Student: One tryptophan stands out on this face of the target, a Holliday junction resolvase from the TACK group of archaea: broad, greasy and open to a partner. The binder is a nanobody. These are the sequences.
Target: MNRQYARGRAYEYKALIKLREEGWLAQRSAASHSPIDIFAGKGAQTVLIQIKSGKARVKEADRQVLREWAQAFNAKAEIWHFQKRKAISVELVFP
Starting nanobody: QVQLVESGGGLVQAGGSLRLSCAASGYTISTAIVGWFRQAPGKEREGVAAMEGASGLALYADSVKGRFTISRDKGKNTVYLQMDSLKPEDTATYYCAASERFLPPGEMEHWGQGTQVTVSS

A model of the two together, with the target as the first chain:
Amino acid sequence: MNRQYARGRAYEYKALIKLREEGWLAQRSAASHSPIDIFAGKGAQTVLIQIKSGKARVKEADRQVLREWAQAFNAKAEIWHFQKRKAISVELVFP
Amino acid sequence: QVQLVESGGGLVQAGGSLRLSCAASGYTISTAIVGWFRQAPGKEREGVAAMEGASGLALYADSVKGRFTISRDKGKNTVYLQMDSLKPEDTATYYCAASERFLPPGEMEHWGQGTQVTVSS
Repeated sequence: MNRQYARGRAYEYKALIKLREEGWLAQRSAASHSPIDIFAGKGAQTVLIQIKSGKARVKEADRQVLREWAQAFNAKAEIWHFQKRKAISVELVFP
Repeated sequence: QVQLVESGGGLVQAGGSLRLSCAASGYTISTAIVGWFRQAPGKEREGVAAMEGASGLALYADSVKGRFTISRDKGKNTVYLQMDSLKPEDTATYYCAASERFLPPGEMEHWGQGTQVTVSS
């Protein structure tokens, strides 16, 4: 397994734990090659999350898909940036 | 070969309820994103509800939230849309769609032929 891919999977699990500790019903997406890594719901709120590891930037095409799903279905869209030994940085994509 | 077949549409009075069904063949809904879309005459097709097949987490358009419920029966490979408190504005052709990839909502990989829902005053 590619080290970058394996690290990305570890960050997805860390994000799930954090979301669930904060009261979200959260689950990893089963879809392959998806810009949406995690679906999370809490009451009337929904957030669609892409997990990003390292300094890699998210492609504009992927941001657009994330935005369109969030807009179509009344959800927030966020990118959670993980870097080694740094706090999680959350970028708002929609609204 | 993937086929999605909608059923359950019809004519109903405002305030009433309908349940739409989407039977899938050649495709396993539990490993996909599935959804309901609708198109009224002269309007663009819009998303209504979607579900991530593995998790069962549901998404809803603001206009139907609280009134519509998407659900599934994995044993029957079928997705449902329960529509309550129907309004004339819900009148449209309703389409089932599915995709194994998160493409833009209007670009889902597979589409049904549609079922008509008409809500009268």
Where does that tryptophan sit, and what meets it?

Tutor: It is the target's Trp69, on a helix beside Phe73, with strand residues Phe39 and Leu48 nearby. Numbering runs sequentially along each chain. In the starting model, binder Ile33 (CDR1), Ala50 and Leu59 (CDR2), and Phe102, Pro105 and Met108 (CDR3) all lean on Trp69. At the edge, binder Glu52 hydrogen-bonds to the backbone of target Ala30, and Leu57 covers target Gln27 and Phe39. Structures and binding outcomes here are all computed; none has been measured.

Student: Round 1 combines I33L, L59G, L103F and P104R. If these edits were made, would predicted binding to the target suffer?

Tutor: Yes, binding is predicted to suffer badly, so the starting design remains the running best. Leu59 had touched target Phe39, Leu48, Trp69 and Phe73, and glycine has no side chain to replace it. That may be part of the trouble, but the model finds no dependable placement for the variant, and four edits can't be told apart.

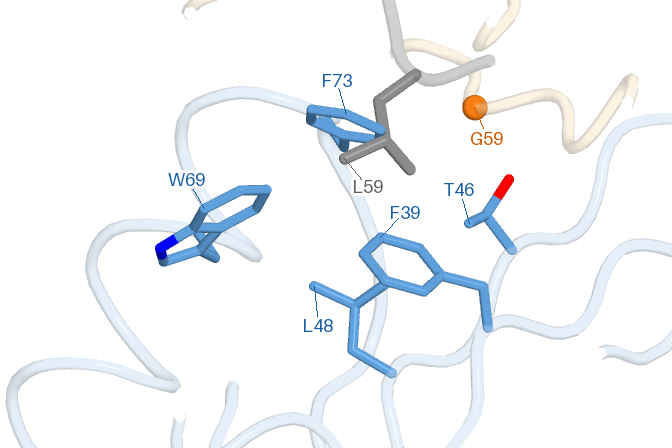
Close-up of L59G, with the old side chain gray, the new residue orange, and target residues including Phe39, Trp69 and Phe73 blue. The close-ups each come from a single predicted structure, whose polar contacts are dashed; the text counts only contacts that most of the models share.

Student: Round 2 keeps only I33L and L59G, again on the starting design. If the binder carried them, would its predicted binding get stronger?

Tutor: No, it is predicted to weaken instead, again by a lot, and the running best stands. So L103F and P104R aren't needed for a large loss. Ile33 had rested on target Trp69, and leucine is a similar size, so the emptied position 59 looks the likelier problem. That is only an inference, since the pair was never split and the pose is unreliable.

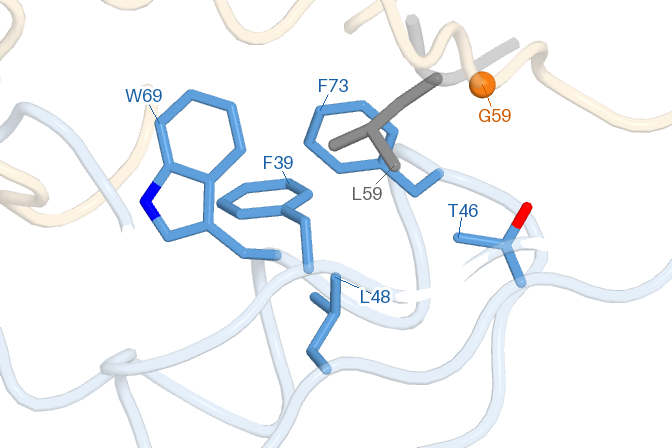
Close-up of L59G beside target Phe39, Leu48, Trp69 and Phe73.

Student: Round 3 is S55Q plus L57F plus L59H plus R101K. Is this variant predicted to bind the target weaker than the running best, or stronger?

Tutor: Weaker, most likely, and by a wide margin; the starting design is kept. Before the edits, Ser55 touched target Gln27, Leu57 covered Gln27 and Phe39, and Arg101 only grazed Ala31 and Ser32. Histidine is more polar than leucine, which may suit the greasy surroundings of position 59 poorly. The model offers no trustworthy new contacts, so blame can't be assigned.

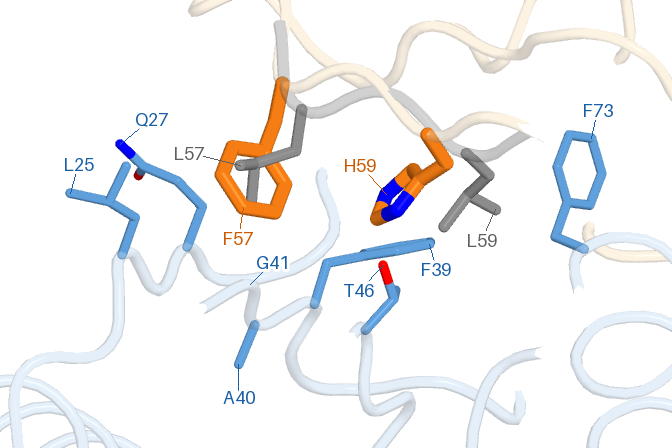
Close-up of L57F and L59H near target Gln27, Phe39, Thr46 and Phe73.

Student: Round 4 makes a single edit, L59F. Does the variant represent a predicted improvement in binding to the target?

Tutor: No, a regression is predicted, plain though not among the largest, and the running best is unchanged. With one edit, the effect belongs to position 59. Phenylalanine is as greasy as leucine but bulkier, so size may be the issue here. The modelled pose is too uncertain to show what the ring would touch.

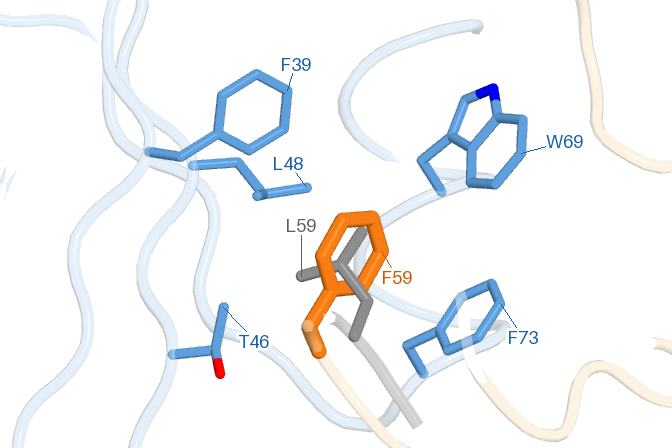
Close-up of L59F beside target Phe39, Leu48, Trp69 and Phe73.

Student: Round 5 turns to CDR3 with L103F plus P105D. If these edits were made, would predicted binding suffer?

Tutor: Yes, the computed loss is large, and the starting design carries on. Leu103 had used its backbone to hydrogen-bond to target Trp69, while Pro105 lay against Glu68 and Trp69. Aspartate would put a negative charge near the target's negative Glu68, a plausible source of repulsion. L103F came along too, and no reliable pose separates them.

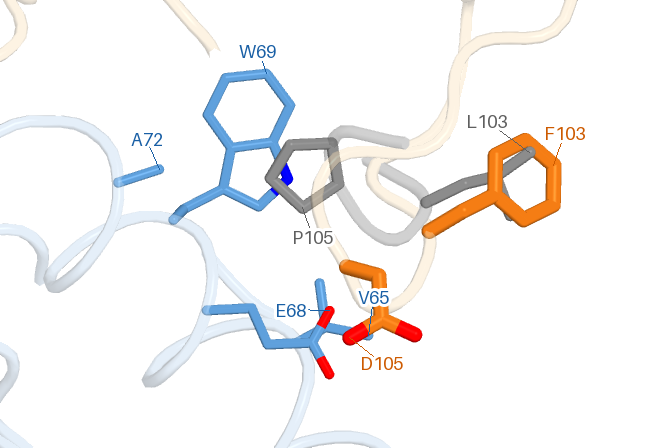
Close-up of P105D and L103F, the variant laid onto the earlier design's pose, near target Val65, Glu68 and Trp69.

Student: Round 6 brings I33T, S55R, L57A and F102W together. If the binder carried them, would its predicted binding get stronger?

Tutor: No, the prediction is that it weakens greatly, so the running best holds. Phe102 had been the broadest CDR3 contact, touching target Ala31, Ser34, Pro35, Ile36, Phe39 and Trp69. Threonine and alanine offer less greasy surface than the isoleucine and leucine they replace, which may contribute. The variant's placement is unclear, and the edits can't be judged singly.

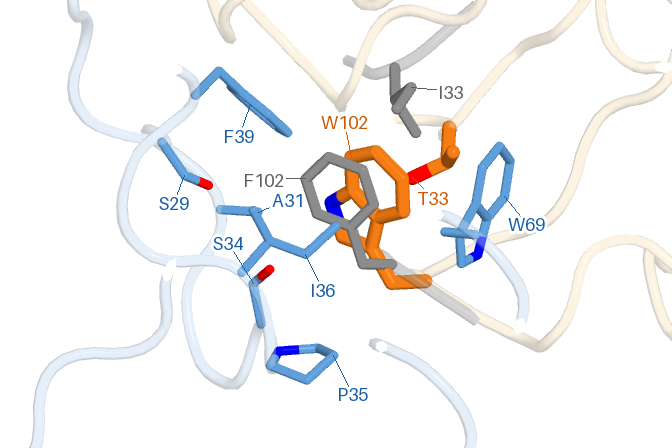
Close-up of F102W and I33T near target Ala31, Pro35, Ile36, Phe39 and Trp69.

Student: Round 7 tries L57F alone, an edit already seen inside round 3. Is it predicted to bind weaker than the running best, or stronger?

Tutor: Stronger, most likely, and by a large margin; L57F is carried forward as the new running best. Phe57 keeps the contacts with target Gln27 and Phe39 and adds Ala40 and Thr46, probably because its larger greasy side chain covers more of the strands. Nearby, Glu52 also gains a hydrogen bond to the backbone of Ala31, and Ser55 now hydrogen-bonds to Gln27. L57F is therefore unlikely to be what sank round 3.

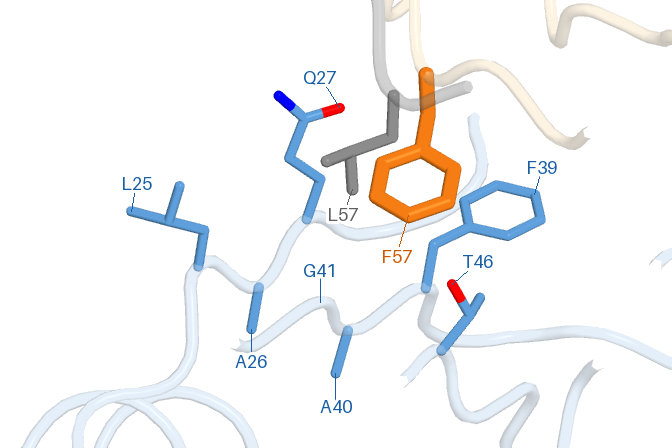
Close-up of L57F over target Gln27, Phe39, Ala40 and Thr46.

Student: Round 8 takes that new phenylalanine to tyrosine, F57Y. Does the variant represent a predicted improvement?

Tutor: No; binding is predicted to be neither better nor worse, and Phe57 stays in the running best. Tyr57 keeps only target Phe39, giving up Gln27, Ala40 and Thr46. Ser55 also loses its hydrogen bond to Gln27, and Met108 its contact with Trp69. Those losses alone might have led one to expect a predicted drop, so the contacts don't explain the level result.

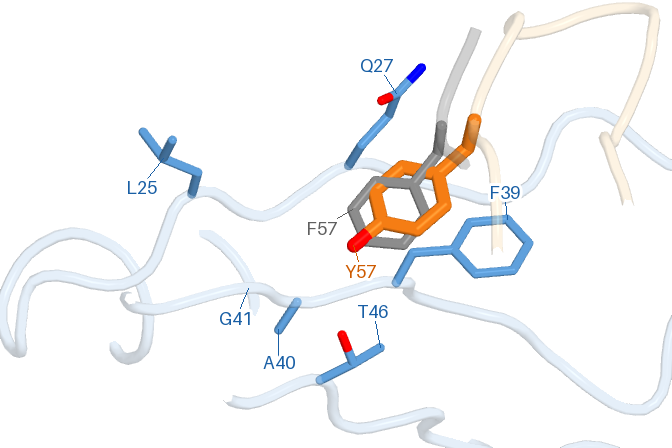
Close-up of F57Y near target Gln27, Phe39, Ala40 and Thr46.

Student: Round 9 returns to position 59 with L59W. If this edit were made, would predicted binding suffer?

Tutor: Yes, a large loss is predicted, and the running best keeps Leu59. Trp59 still touches target Trp69 and Phe73 and even adds Phe39 and Thr46. Its neighbours pay, though: Ala50 comes off Trp69, Phe57 comes off Thr46, and Ser55 loses its hydrogen bond to Gln27. The bulk of tryptophan probably crowds them.

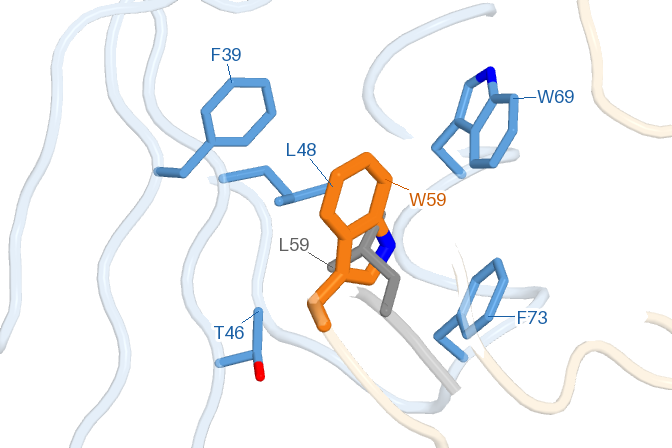
Close-up of L59W among target Phe39, Thr46, Trp69 and Phe73.

Student: Round 10 pairs E52I with F102S. If the binder carried both, would its predicted binding get stronger?

Tutor: No, it is expected to weaken sharply, so neither edit is kept. Ile52 finds greasy company in target Ile36, Phe39 and Trp69 but gives up Glu52's hydrogen bonds to the backbone of Ala30 and Ala31. Ser102 keeps Pro35 and gains a backbone-to-backbone hydrogen bond with His33, but leaves Ala31, Ile36, Phe39 and Trp69. Serine is probably too small and polar to fill in for phenylalanine, though the pair can't be separated.

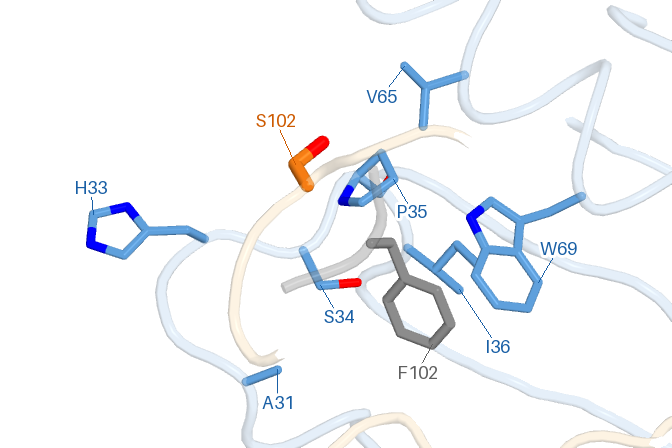
Close-up of F102S near target His33, Pro35, Ile36 and Trp69.

Student: Round 11 isolates position 52 with E52G. Is it predicted to bind weaker than the running best, or stronger?

Tutor: Weaker, most likely, by a plain margin, and Glu52 stays. Glycine leaves only faint contact with target Ser29 and Phe39, and the hydrogen bonds to the backbone of Ala30 and Ala31 disappear. Leu59 picks up Leu48, which evidently doesn't compensate. Since glycine has no side chain, the likely lesson is that Glu52's side chain earns its place.

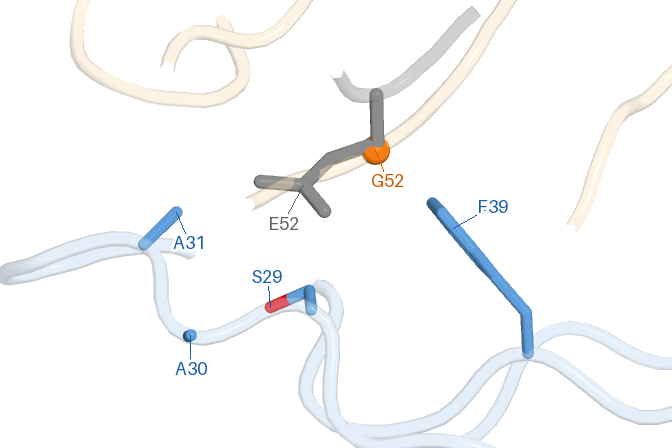
Close-up of E52G near target Ser29, Ala30, Ala31 and Phe39.

Student: Round 12 combines L103G and P105L in CDR3. Does the variant represent a predicted improvement?

Tutor: Yes, a plain improvement is predicted, and both edits join the running best. Gly103 keeps the backbone hydrogen bond to target Trp69, so that contact survives without leucine's side chain. Leu105 still touches Glu68 and Trp69, reaches Phe73, and adds a backbone hydrogen bond to Glu68. The extra greasy contact may help, but the edits arrived together and the credit is shared.

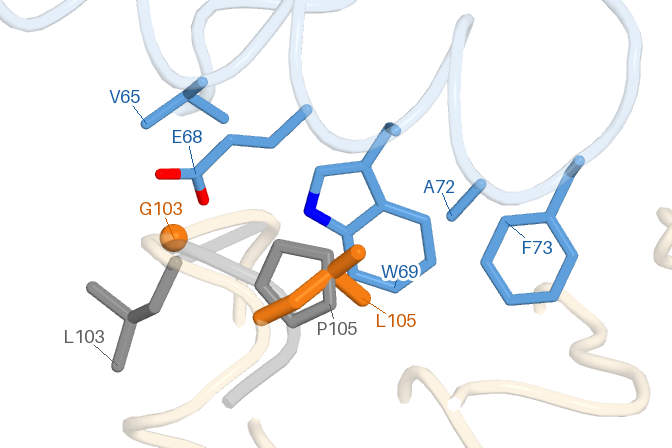
Close-up of P105L and L103G near target Glu68, Trp69 and Phe73.

Student: Round 13 is E52N plus L105V. If these edits were made, would predicted binding suffer?

Tutor: Yes, and heavily, by the prediction, so Glu52 and Leu105 stay in the running best. Asn52 only skims target Ala30 and Phe39, losing Glu52's hydrogen bonds to Ser29 and to the backbone of Ala30 and Ala31. Val105 keeps its backbone hydrogen bond to Glu68 but no longer meets Phe73, probably because valine is shorter than leucine. How the loss divides between them is unknown.

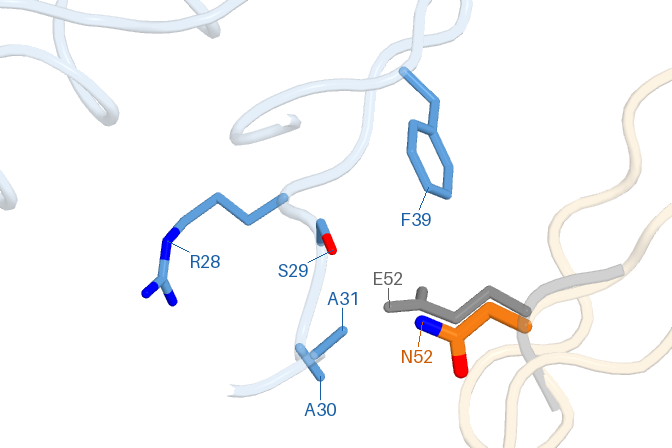
Close-up of E52N near target Ser29, Ala30, Ala31 and Phe39.

Student: Round 14 makes A50M and F102V together. If the binder carried them, would its predicted binding get stronger?

Tutor: No, it is predicted to become much weaker, and the running best is untouched. Ala50 had sat against target Trp69 and Phe73, and Phe102 against Ser34, Ile36, Phe39 and Trp69. Methionine is much larger than alanine and valine smaller than phenylalanine, so both fits may be upset. The variant can't be placed with confidence, so this remains a guess.

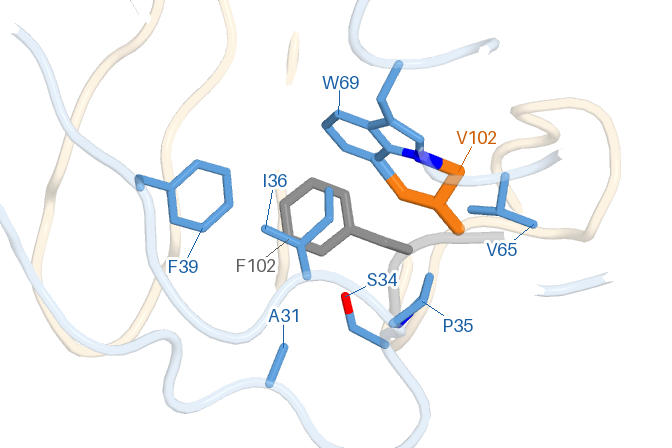
Close-up of F102V near target Ser34, Ile36, Phe39 and Trp69.

Student: Round 15 applies E52D, R101Y, F102M and G106L. Is the variant predicted to bind weaker than the running best, or stronger?

Tutor: Stronger, most likely, by a plain margin, and all four edits are carried forward. Asp52 keeps a hydrogen bond to the backbone of target Ala30. Tyr101 now rests on Ser34, where Arg101 had no firm contact. Met102 holds Ile36, Phe39 and Trp69, adds Ala31, and makes a backbone hydrogen bond to Ser34; methionine is long and greasy enough to stand in for phenylalanine, it seems. Residue 106 has no steady contact before or after. Some contacts go, including those of Ala50 and Leu59 with Trp69, and no single edit can claim the gain.

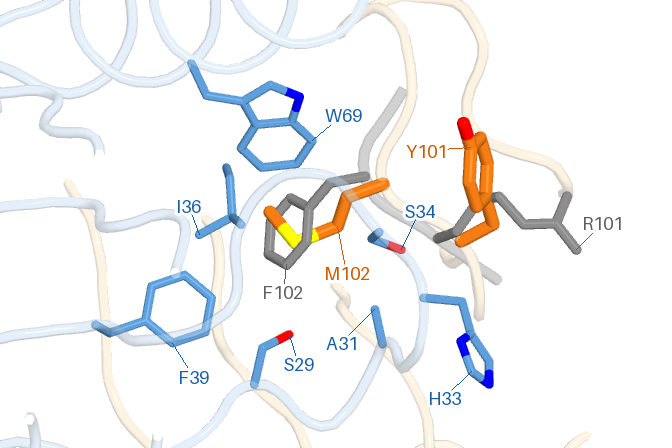
Close-up of F102M and R101Y near target Ala31, Ser34, Ile36 and Trp69.

Student: Round 16 is D52N plus F57I plus M102F plus L105P. Does the variant represent a predicted improvement?

Tutor: No, a large regression is predicted, and the running best keeps its residues. Asn52 loses the hydrogen bond to the backbone of target Ala30. Ile57 holds only Phe39, dropping Ala40, Gly41 and Thr46. Phe102 is left with Ser34 and Trp69, while Pro105 loses Phe73 and the backbone hydrogen bond to Glu68. Isoleucine's smaller surface may explain the thinner strand contact, but the damage is spread over every edited position.

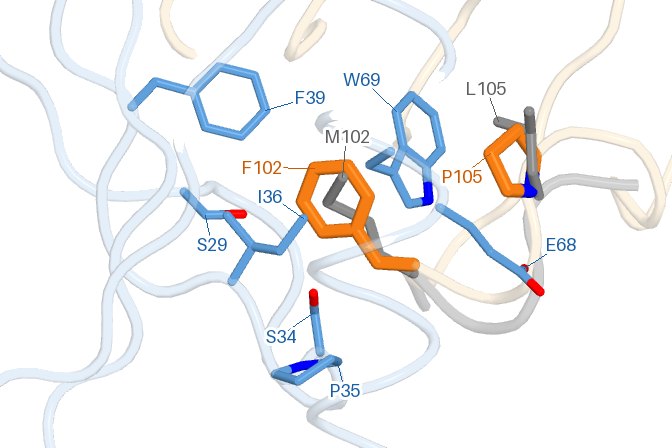
Close-up of M102F and L105P near target Ser34, Ile36, Glu68 and Trp69.

Student: Round 17 changes one residue, Y101F. If this edit were made, would predicted binding suffer?

Tutor: No, it is predicted to hold steady, so the running best keeps Tyr101. Phe101 shifts from target Ser34 to His33, and Leu59 picks up Phe39. Tyrosine and phenylalanine differ only by a hydroxyl, so that group probably matters little here.

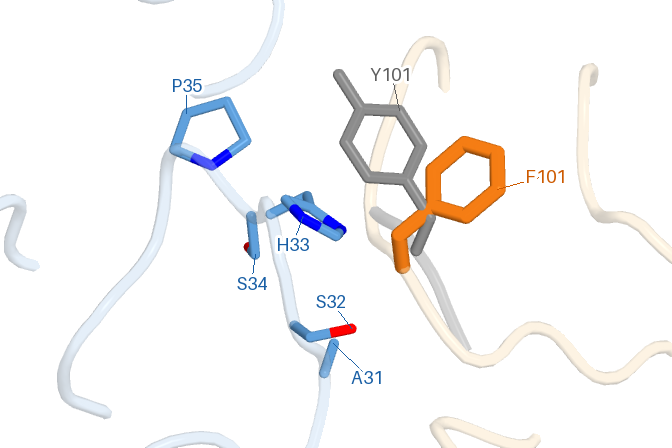
Close-up of Y101F near target Ser32, His33 and Ser34.

Student: Round 18 groups A50Q, S55T, Y101I and M102Y. If the binder carried them, would its predicted binding get stronger?

Tutor: No, the model expects it to weaken greatly, and the running best survives intact. Ala50 had touched target Phe73, Ser55 Gln27, Tyr101 Ser34, and Met102 Ala31, Ile36, Phe39 and Trp69. Glutamine is larger and more polar than alanine, a doubtful match for Phe73. With no believable pose, the contacts can't say which edit did the harm.

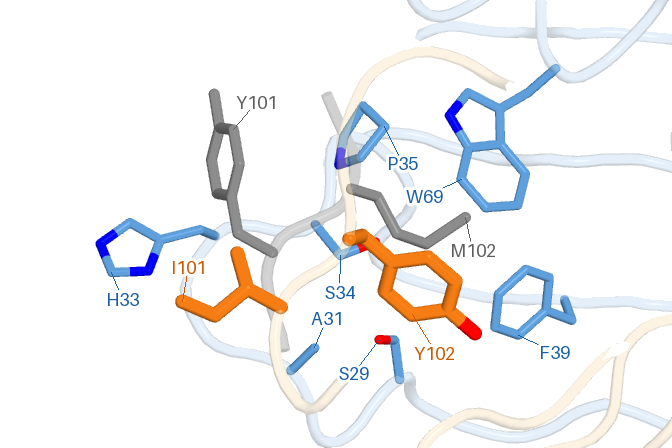
Close-up of M102Y and Y101I near target Ala31, Ser34, Phe39 and Trp69.

Student: Round 19 joins F57I and Y101W. Is the variant predicted to bind weaker than the running best, or stronger?

Tutor: Weaker, most likely, and by a great deal; neither edit is adopted. Ile57 reaches target Leu25 and Ala26 and keeps Phe39 and Ala40, but leaves Gly41 and Thr46. Trp101 merely brushes Ala31 and His33, perhaps because it is too bulky to settle there. Elsewhere, Ile33 comes off Trp69 and Met102 loses its backbone hydrogen bond to Ser34. New contacts from Leu59, Glu100 and Pro104 don't make up for this, and the two edits remain entangled.

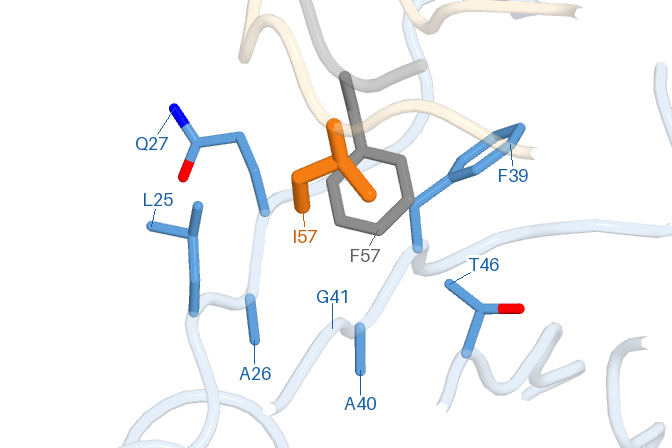
Close-up of F57I near target Leu25, Phe39, Gly41 and Thr46.

Student: Which design is the overall best, then?

Tutor: The one adopted in round 15. It differs from the start by E52D, L57F, R101Y, F102M, L103G, P105L and G106L, and is predicted to bind far better, with a confidently modelled interface.
Final nanobody: QVQLVESGGGLVQAGGSLRLSCAASGYTISTAIVGWFRQAPGKEREGVAAMDGASGFALYADSVKGRFTISRDKGKNTVYLQMDSLKPEDTATYYCAASEYMGPLLEMEHWGQGTQVTVSS

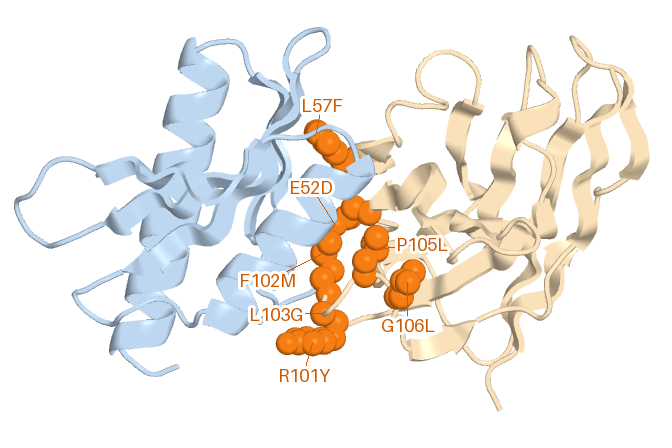
The whole final complex, target pale blue and binder pale orange, with the side chains that differ from the start as orange spheres.

Student: What does this target want from a binder?

Tutor: The predictions favor a greasy core around target Trp69, Phe73 and Phe39, with a small acid at its edge. At binder position 57, choose a flat aromatic: phenylalanine clearly beats leucine, and tyrosine does about as well. Isoleucine appears only in losing combinations. At 59, keep leucine. Phenylalanine and tryptophan each hurt alone, and glycine and histidine fell in groups.

At 52, keep an acid that can hydrogen-bond to the backbone of target Ala30. Removing the side chain hurts by itself, and asparagine and isoleucine sat in losing sets. Aspartate came in with a winning group, so its edge over glutamate is unproven.

In CDR3, leucine at 105 suits Trp69 and Phe73, while aspartate, valine and a return to proline all came with losses. Glycine at 103 keeps the backbone hydrogen bond to Trp69. At 102, methionine or phenylalanine can cover Ile36, Phe39 and Trp69, and which is better remains open. Serine, valine, tryptophan and tyrosine there all fell in combinations. At 101, tyrosine and phenylalanine are interchangeable.

More tentatively, leave Ile33, the small Ala50 and Ser55 alone: every set that changed them lost, though none was tested singly. Above all, avoid emptying or overfilling position 59 and stripping the acid from 52; with less certainty, avoid placing negative charge beside Glu68.